Mutations in a minibinder against a DUF72 protein

The target is a DUF72 domain-containing protein from Bacteroidota.

Target sequence: MDFGKLSKFDVGRVDFTLLQDNTFNLEVLDGTQKTKPKVWIGCPIWANKEWNGKIYPFTAKNQDYLSLYAKQFNTIELNVTHYQIPNEETIQRWVTETGNDFLFCPKFPQVISHDKQLQNAQELSQLFCNSILSLGDRLGSSFLQLAPQFGPRQLPILEKYIQTIPQQLKFSVEFRNEDWFKNPTIWQNTLQMLKSYQVGTVITDVAGRRDVCHQSLSTTTAMIRWVGNEHPSDYKRIDEWVQRIKQWLDTGLEELYIFVHICENTIAPEMANYWIQELNLHCNLAINPPKFLPKIEQMSLF

Starting binder sequence: MTDDEIDEMADIFYSVQSLAGDYDADDLFKIAKRGLIHKGYDRFSEDELRELFDRFLAPELTRRELKRKLREIYDNF

The two are predicted to dock like this:
């Protein structure tokens, strides 16, 4: 993930204070805390050899990684679907290697979102939707990342595209063009359109683009793509998010997806663990944290 | 290459590992190459892109070690 990345020197100068909660959220959240909100936290990969001896056995091999990952996390941001619509054999392997509680959250194909910019994409969209719907109960919320040049002038194109998506396919839209956020009337109209189709928003927390961290909900499902920098500010950023999430849960949020992005991925389990611990403590949740192996095998005798 | 470009390539290369076992290495590379070409990495030859692909997936270097080496090789590319 390269969008909005900054050097560690430049990260130290960023004001990470979350934007104010969008007042539109009062039209989405009904003010009543739900009794069993659902929370999913995961990473954008499962194949990481640097997790051997950490959350995977030292002997783990590439063919083991998905099943091992699914014992540690309850969701994955599935990015390969951006580059390849998976075939039935691949879908069946993913289902077989994961448990019933595990959700795949696919990214829409690059050909649809970027090459075609949602135009003349109905046939490809049907192929994609049919493929990922075959995940059955393992399909979580998908997401459509719009191209950087896809701006508010293309709002009618976005609405027409949404109308072609099967209603049983749950998804959220990630906005990247700056002009969506510069005019509050344009942004509010966009949120209203998404709400009318029960399509969510993606909130992206990244150092170099604070506008995409917009704090706006169009449904009772929040999807957060959080980008850490391996910097001390990461913990304070999570602390503020947990307070915002508590506010949303207290007022009617039903579902929450958090995808922990760390450039090197080595410490993604530790950062996800910090997210989980703070959410459990402050939001009265019971998310299972990743299980770390004892460090005895890594220690030399003194 | 910039650290952002290296990270973008790495993200694509590692995402296609989700298809390992169902696709052979040549097909995985072809899938990754389509993503890279779309992102403007067609300034690299196919042989250069394949070398990068193989290096990212090789077990010998950590991602940080590989990024440092690629910065040295492609400093002005």
């Amino acid at each position: 993930m390269d969008f909005g990345k900054l050097s560690k020197f430049d990260v130290g100068r960023v004001d990470f204070t979350l934007l104010q909660d969008n007042t539109f959220n009062l039209e989405v959240l009904d003010g009543t805390q739900k009794t069993k909100p659902k929370v999913w936290i995961g990473c954008p990969i499962w194949a990481n050899k640097e997790w051997n001896g950490k959350i995977y056995p030292f002997t783990a091999k590439n063919q083991d990684y998905l099943s091992l990952y699914a014992k540690q996390f309850n969701t994955i941001e599935l990015n390969v679907t951006h580059y390849q619509i998976p075939n039935e054999e691949t879908i069946q392997r993913w289902v077989t290697e994961t448990g019933n509680d595990f959700l795949f959250c696919p990214k829409f194909p690059q050909v649809i979102s970027h090459d075609k910019q949602l135009q003349n994409a109905q046939e490809l969209s049907q192929l994609f939707c049919n493929s990922i719907l075959s995940l059955g109960d393992r399909l979580g919320s998908s997401f459509l990342q719009l191209a950087p040049q896809f701006g508010p002038r293309q709002l009618p194109i976005l609405e027409k595209y949404i109308q072609t998506i099967p209603q049983q396919l749950k998804f959220s839209v990630e906005f990247r063009n700056e002009d969506w956020f510069k005019n509050p009337t344009i942004w509010q109209n966009t949120l209203q359109m998404l709400k009318s189709y029960q399509v969510g928003t993606v909130i992206t927390d990244v150092a170099g683009r604070r506008d995409v961290c917009h704090q706006s909900l169009s449904t009772t499902t929040a999807m957060i793509r959080w980008v850490g920098n391996e910097h001390p500010s990461d913990y304070k950023r999570i602390d503020e998010w947990v307070q915002r999430i508590k506010q949303w849960l207290d007022t009617g949020l039903e579902e929450l997806y958090i995808f922990v992005h760390i450039c090197e991925n080595t410490i993604a389990p530790e950062m996800a663990n910090y997210w989980i611990q703070e959410l459990n403590l402050h939001c009265n949740l019971a998310i299972n944290p990743p299980k770390f192996l004892p460090k005895i095998e890594q220690m030399s005798l003194f | 290459m910039t650290d952002d470009e290296i990270d973008e390539m790495a993200d694509i290369f590692y995402s296609v590992q989700s298809l390992a076992g169902d696709y052979d290495a040549d097909d995985l590379f072809k899938i990754a190459k389509r993503g890279l070409i779309h992102k403007g990495y067609d300034r690299f030859s196919e042989d250069e892109l394949r070398e990068l692909f193989d290096r990212f997936l090789a077990p010998e270097l950590t991602r940080r070690e590989l990024k440092r080496k690629l910065r040295e090789i492609y400093d002005n590319f």

All structures and effects described here are computed predictions and may not reflect real binding.

The first mutant is L19->Q/H38->K. Binder L19 rests against target V80 and Q84, while binder H38 touches target Q110 and H114 and hydrogen-bonds to D115. If tested, this mutant is expected to fall far behind the starting design, which remains the baseline. No reliable binding arrangement emerges. A polar amide may suit target V80 poorly, though losing the histidine could also matter.

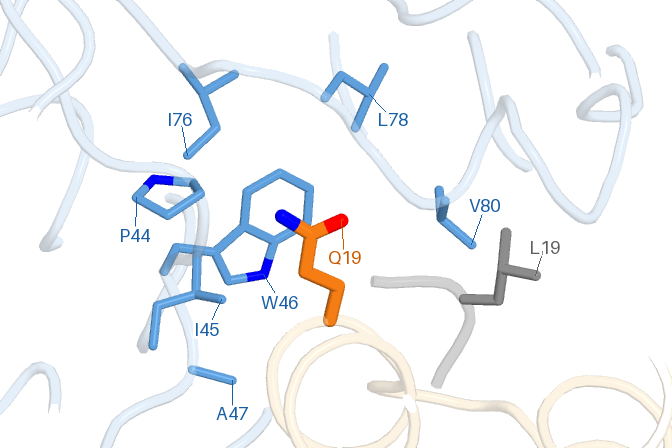
L19->Q is overlaid on the baseline pose near target W46, A47 and V80, with the old side chain gray, the new one orange and target residues blue. Only one of the repeated predictions is pictured each time, with dashes for its possible hydrogen bonds; the text counts only contacts that most of the models share.

In S15->V/V16->W, the original serine contacts target N79 and V80, and the original valine only grazes V80. The prediction is a large loss of binding, and the pair is dropped. The binder cannot be placed with confidence, perhaps because tryptophan is too bulky for this face of its first helix.

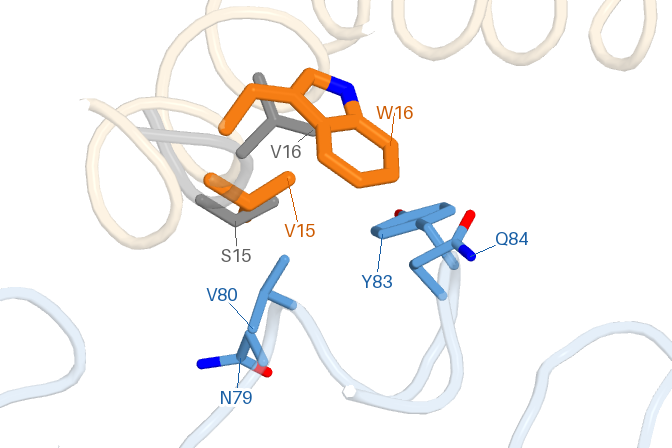
S15->V/V16->W is shown with target N79, V80, Y83 and Q84.

D4->E/V16->I lengthens two binder side chains that scarcely reach the target, D4 near target D2 and K5, and V16 near target V80. Against the baseline, it ranks higher for predicted binding and is carried forward. Binder E4 now lies against target D2 and K5, and binder I16 against target Y83. Binder D7 also gains a salt bridge to target K5, and binder Y14 a contact with target I45. One extra carbon at each site may close small gaps, but neither mutation can be credited alone.

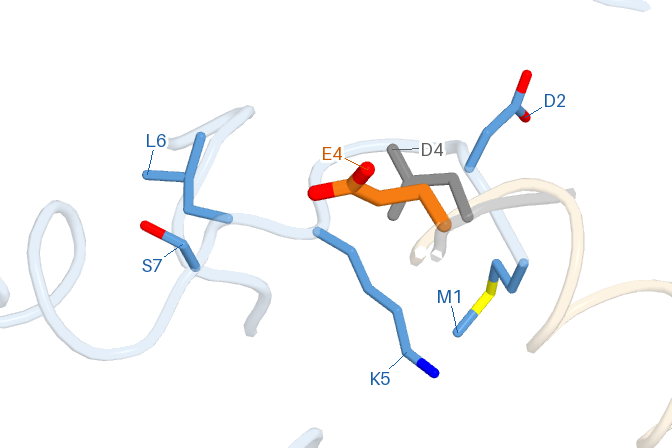
D4->E is shown with target M1, D2 and K5.

E60->P/R64->Y replaces a loop glutamate whose backbone hydrogen-bonds to target K49 and a fourth-helix arginine that brushes target E264. The mutant is predicted to come out far behind the baseline. Proline keeps the backbone bond, but tyrosine finds no stable partner. Binder Q17 and L57 lose their hydrogen bonds to target N62, and binder I16 leaves target Y83. A stiffer loop, or less positive charge near an acidic residue, may shift the binder.

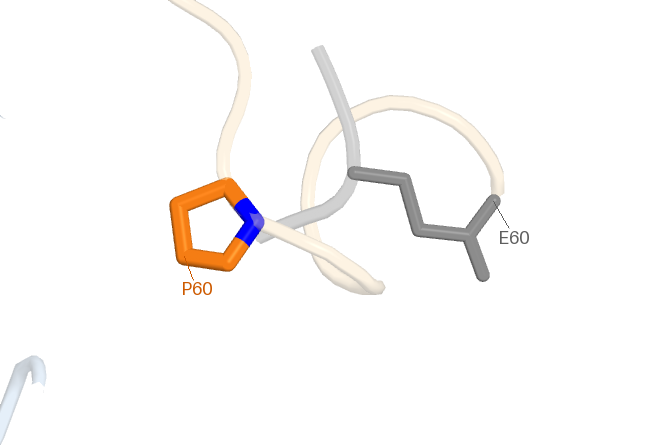
E60->P is shown with the old binder overlaid on the new pose and no target residue near enough to draw.

In S18->A/P59->G, the serine sits against target W46 and V80, with a backbone hydrogen bond to R93, and the proline touches target N62. The predicted effect is enhanced binding, making this the new baseline. Binder A18 keeps the serine's contacts and adds a backbone bond to target W94. The backbone of binder G59 bonds to target K49, and binder K39 gains a hydrogen bond to target Q110. A methyl group plausibly suits the nonpolar site better than a hydroxyl, while glycine may let the loop settle.

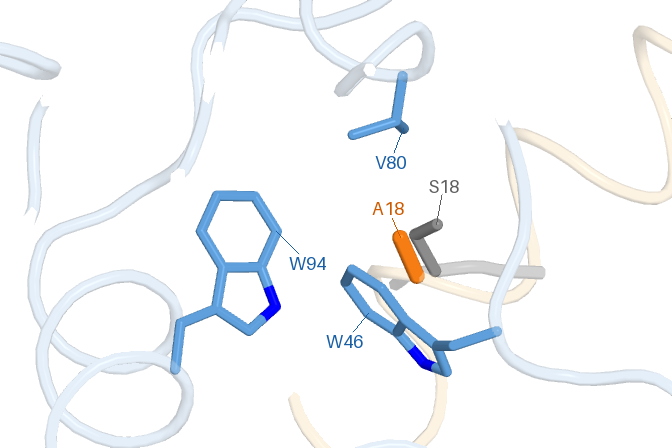
S18->A is shown with target W46, V80 and W94.

A20->Y/Y23->S alters the loop after the first helix, where the alanine backbone bonds to target R93 and the tyrosine lies on target N87, hydrogen-bonding to its backbone and side chain. The mutant ranks below the baseline for predicted binding. Binder Y20 keeps the backbone bond and reaches target N62, but binder S23 makes no lasting contact. Serine is probably too short to replace the tyrosine.

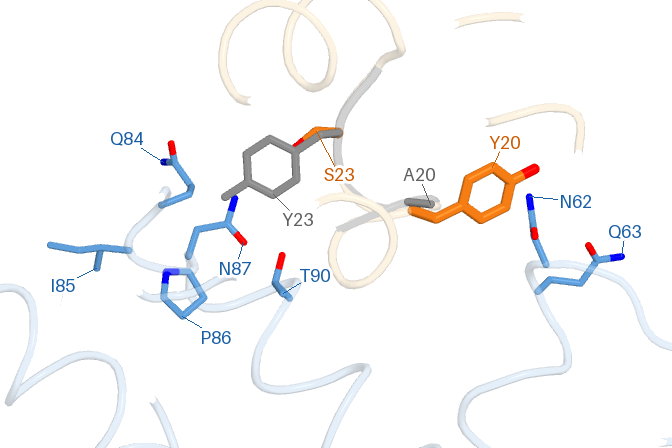
A20->Y/Y23->S is shown with target N62, P86, N87 and T90.

Q17->F/L19->Y puts two aromatic rings in the first helix. The glutamine touches target A47 and hydrogen-bonds to N62, and the leucine covers target V80 and Q84. In a test, this mutant is expected to trail the baseline by a wide margin. It has no dependable modelled pose. Both mutants that replace binder L19 have now behaved this way, suggesting that the site needs leucine's size and nonpolar character, although neither isolates that mutation.

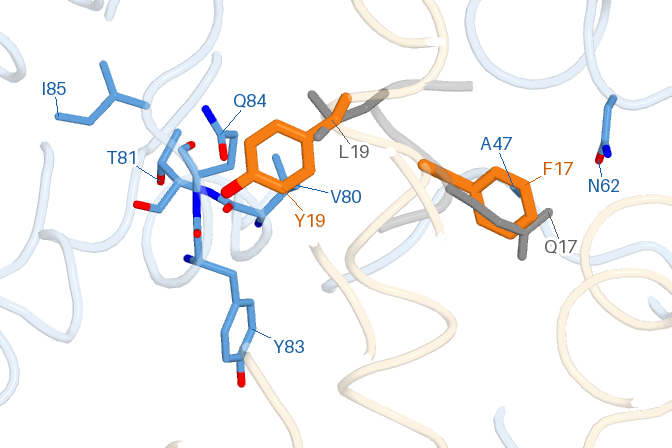
Q17->F/L19->Y is overlaid on the baseline pose near target A47, N62, V80 and Q84.

In K39->L/L57->I, the second-helix lysine touches and hydrogen-bonds to target Q110, and the third-helix leucine bonds through its backbone to target N62. The prediction is essentially unchanged binding, so the baseline stays. Binder I57 preserves the backbone bond, while binder L39 only skims target Q110. The lysine's hydrogen bond appears to contribute little.

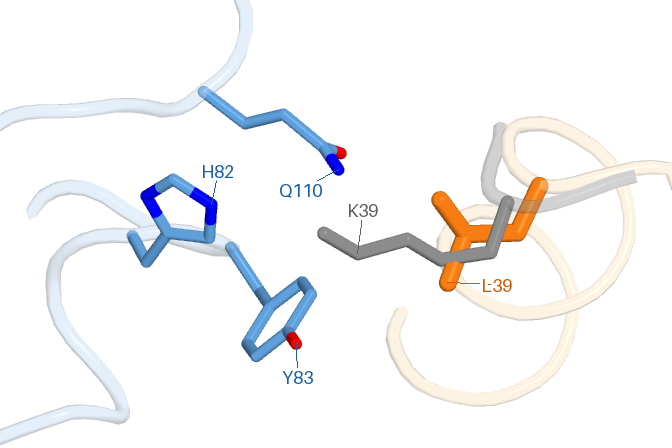
K39->L is shown with target H82, Y83 and Q110.

D7->E/S15->T changes an aspartate close to the like-charged target E264 and a serine against target N79 and Y83. It is predicted to come out about level with the baseline and is not kept. Binder E7 reaches target C263 but stays near target E264, and binder T15 adds a contact with target V80. These conservative changes seem tolerated, with no evident benefit from the extra packing.

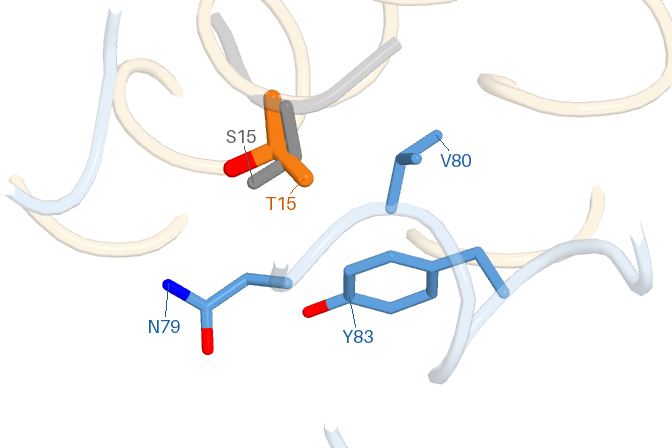
S15->T is shown with target N79, V80 and Y83.

Q17->Y/K39->M replaces the glutamine contacting target A47 and N62 and the lysine bonded to target Q110. Compared with the baseline, it ranks lower for predicted binding. Binder Y17 touches both of the glutamine's partners and still hydrogen-bonds to target N62, while binder M39 hardly meets target Q110. The contacts do not readily explain the decline. Since the lysine was dispensable earlier, the tyrosine's bulk is a possible cause.

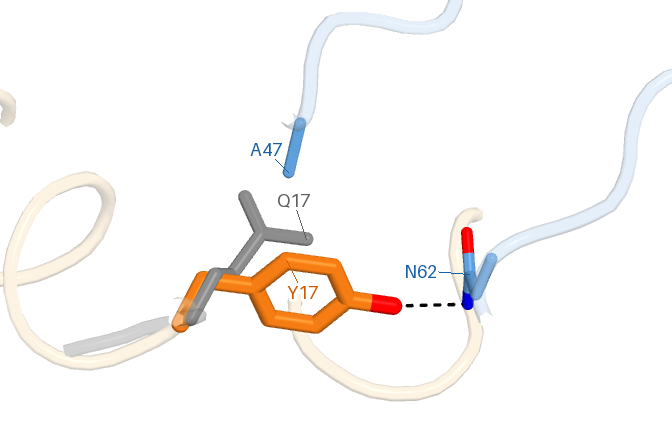
Q17->Y is shown with target A47 and N62.

Y23->F/I31->K removes the hydroxyl from the tyrosine bonded to target N87 and places a charge where isoleucine rests on target Q84. The predicted result is greatly reduced binding. Both new residues make only glancing contact, and the first helix loses packing against target I45 and N79, along with the contact of binder I16 with target Y83. The hydroxyl may anchor the loop, consistent with the earlier Y23->S mutant, but lysine may also be a poor substitute for a compact hydrophobic residue.

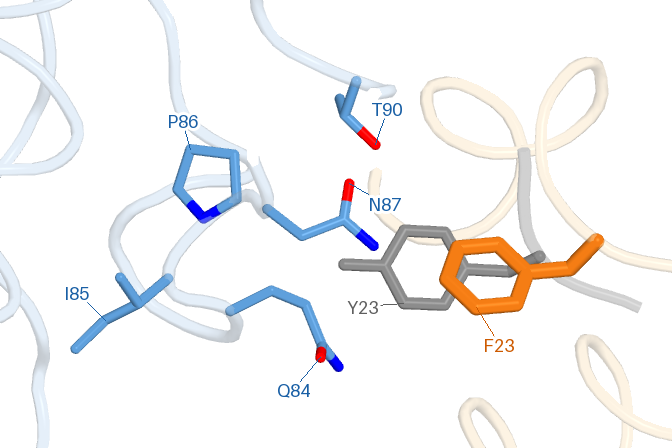
Y23->F is shown with target P86, N87 and T90.

In E60->R/R63->Y, the glutamate lightly contacts target K49. The original arginine lies against target E264 and makes hydrogen bonds through its own backbone to target E50 and to the backbone of target C263. If tested, the mutant is expected to roughly match the baseline, which is retained. Binder R60 remains peripheral, and binder Y63 keeps the arginine's interactions while adding packing on target C263. Position 63 therefore seems not to require a positive charge.

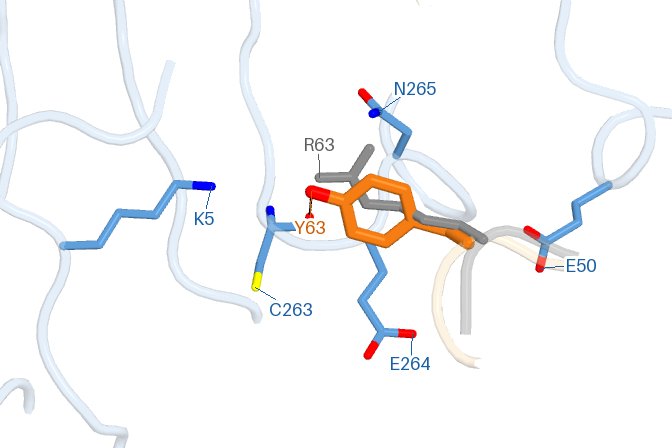
R63->Y is shown with target E50, C263 and E264.

Y14->M/Q17->L replaces the tyrosine on target I45 and the glutamine at target A47 and N62. The prediction is no appreciable change in binding, and neither mutation is adopted. The new residues still cover target I45 and A47, but position 17 loses its hydrogen bond. Binder R63 and R64 gain salt bridges to target E264 and E50, respectively, which may offset this and other losses at target N79, Y83 and N87.

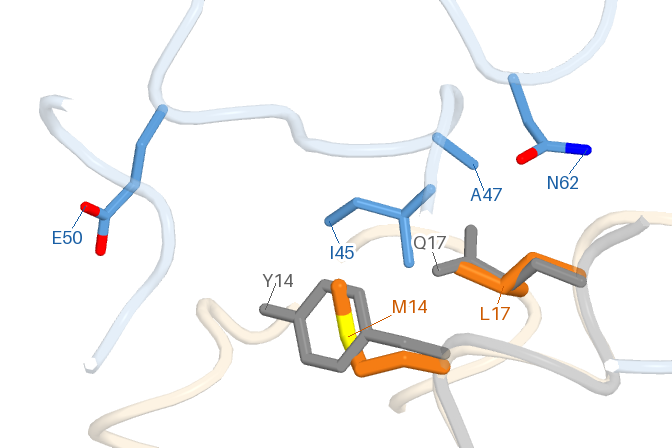
Y14->M/Q17->L is shown with target I45, A47, E50 and N62.

A20->M/K39->A changes the alanine whose backbone bonds to target R93 and the lysine at target Q110. It ranks above the baseline for predicted binding and replaces it. Binder M20 trades the backbone bond for packing on target N62, and binder A39 scarcely reaches target Q110. Binder E4 and Q17 gain hydrogen bonds to the backbones of target G4 and A47, and binder I31 meets target Y83. Methionine's flexible reach, the removal of a long charged side chain, or both may improve the fit.

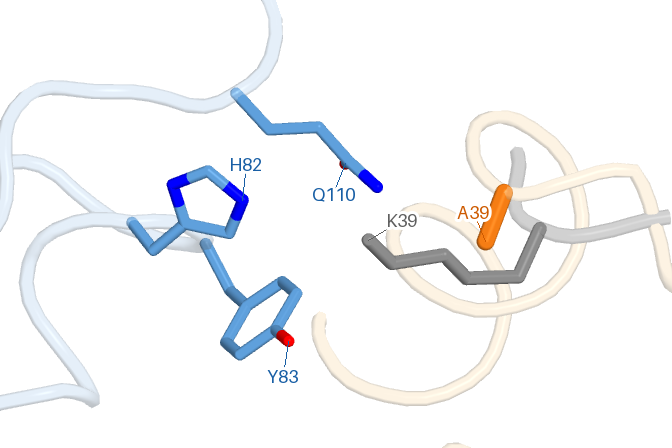
K39->A is shown with target H82, Y83 and Q110.

In D7->E/L19->N, the aspartate forms a salt bridge with target K5 near E264, and the leucine lies on target V80 and Q84. The mutant is predicted to finish far behind the baseline, and no trustworthy complex is obtained. Because D7->E was tolerated in an earlier pair, the likelier cause is the small polar asparagine replacing leucine's hydrophobic contact.

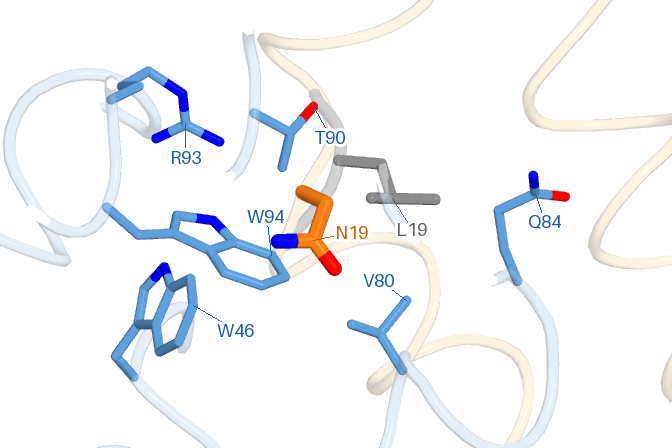
L19->N is overlaid on the baseline pose near target W46, V80, Q84 and W94.

The best design overall carries D4->E/V16->I/S18->A/A20->M/K39->A/P59->G. It ranks far above the start for predicted binding, and its interface is modelled with confidence.

Final binder sequence: MTDEEIDEMADIFYSIQALMGDYDADDLFKIAKRGLIHAGYDRFSEDELRELFDRFLAGELTRRELKRKLREIYDNF

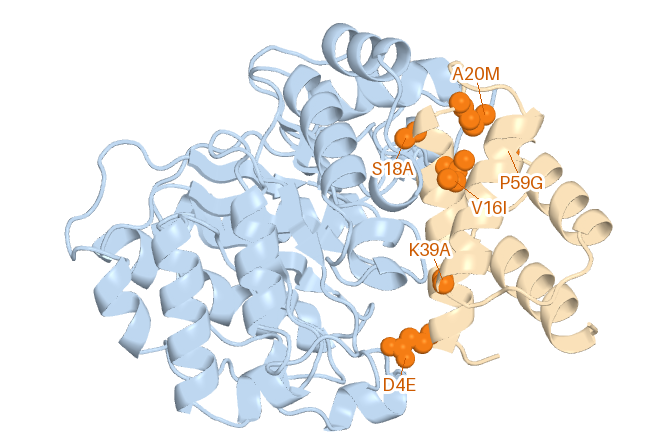
The final complex is shown with the target pale blue, the binder pale orange and side chains that differ from the start as orange spheres.

The predictions favor a first helix that presents small to medium nonpolar side chains to target W46, V80, Y83 and Q84. Binder I12, I16, A18 and especially L19 fill this role, supported by I31 on the second helix. Around them, the favored design hydrogen-bonds binder Y23 to target N87, binder R34 to target Y83 and Q84, and binder H38 to target D115. Salt bridges join binder D7, D22 and K67 to target K5, R93 and E264, respectively. Glutamate at binder position 4, methionine at 20, alanine at 39 and glycine at 59 belong to favored pairs, while positions 14, 57 and 63 appear to tolerate the alternatives tried.

The predictions argue most consistently against polar or aromatic replacements for binder L19, followed by loss of the tyrosine at 23. They also disfavor mutants with tryptophan at 16, an aromatic ring at 17, lysine at 31 or 38, or E60->P/R64->Y, although each mutation was assessed in a pair and its individual role remains an inference.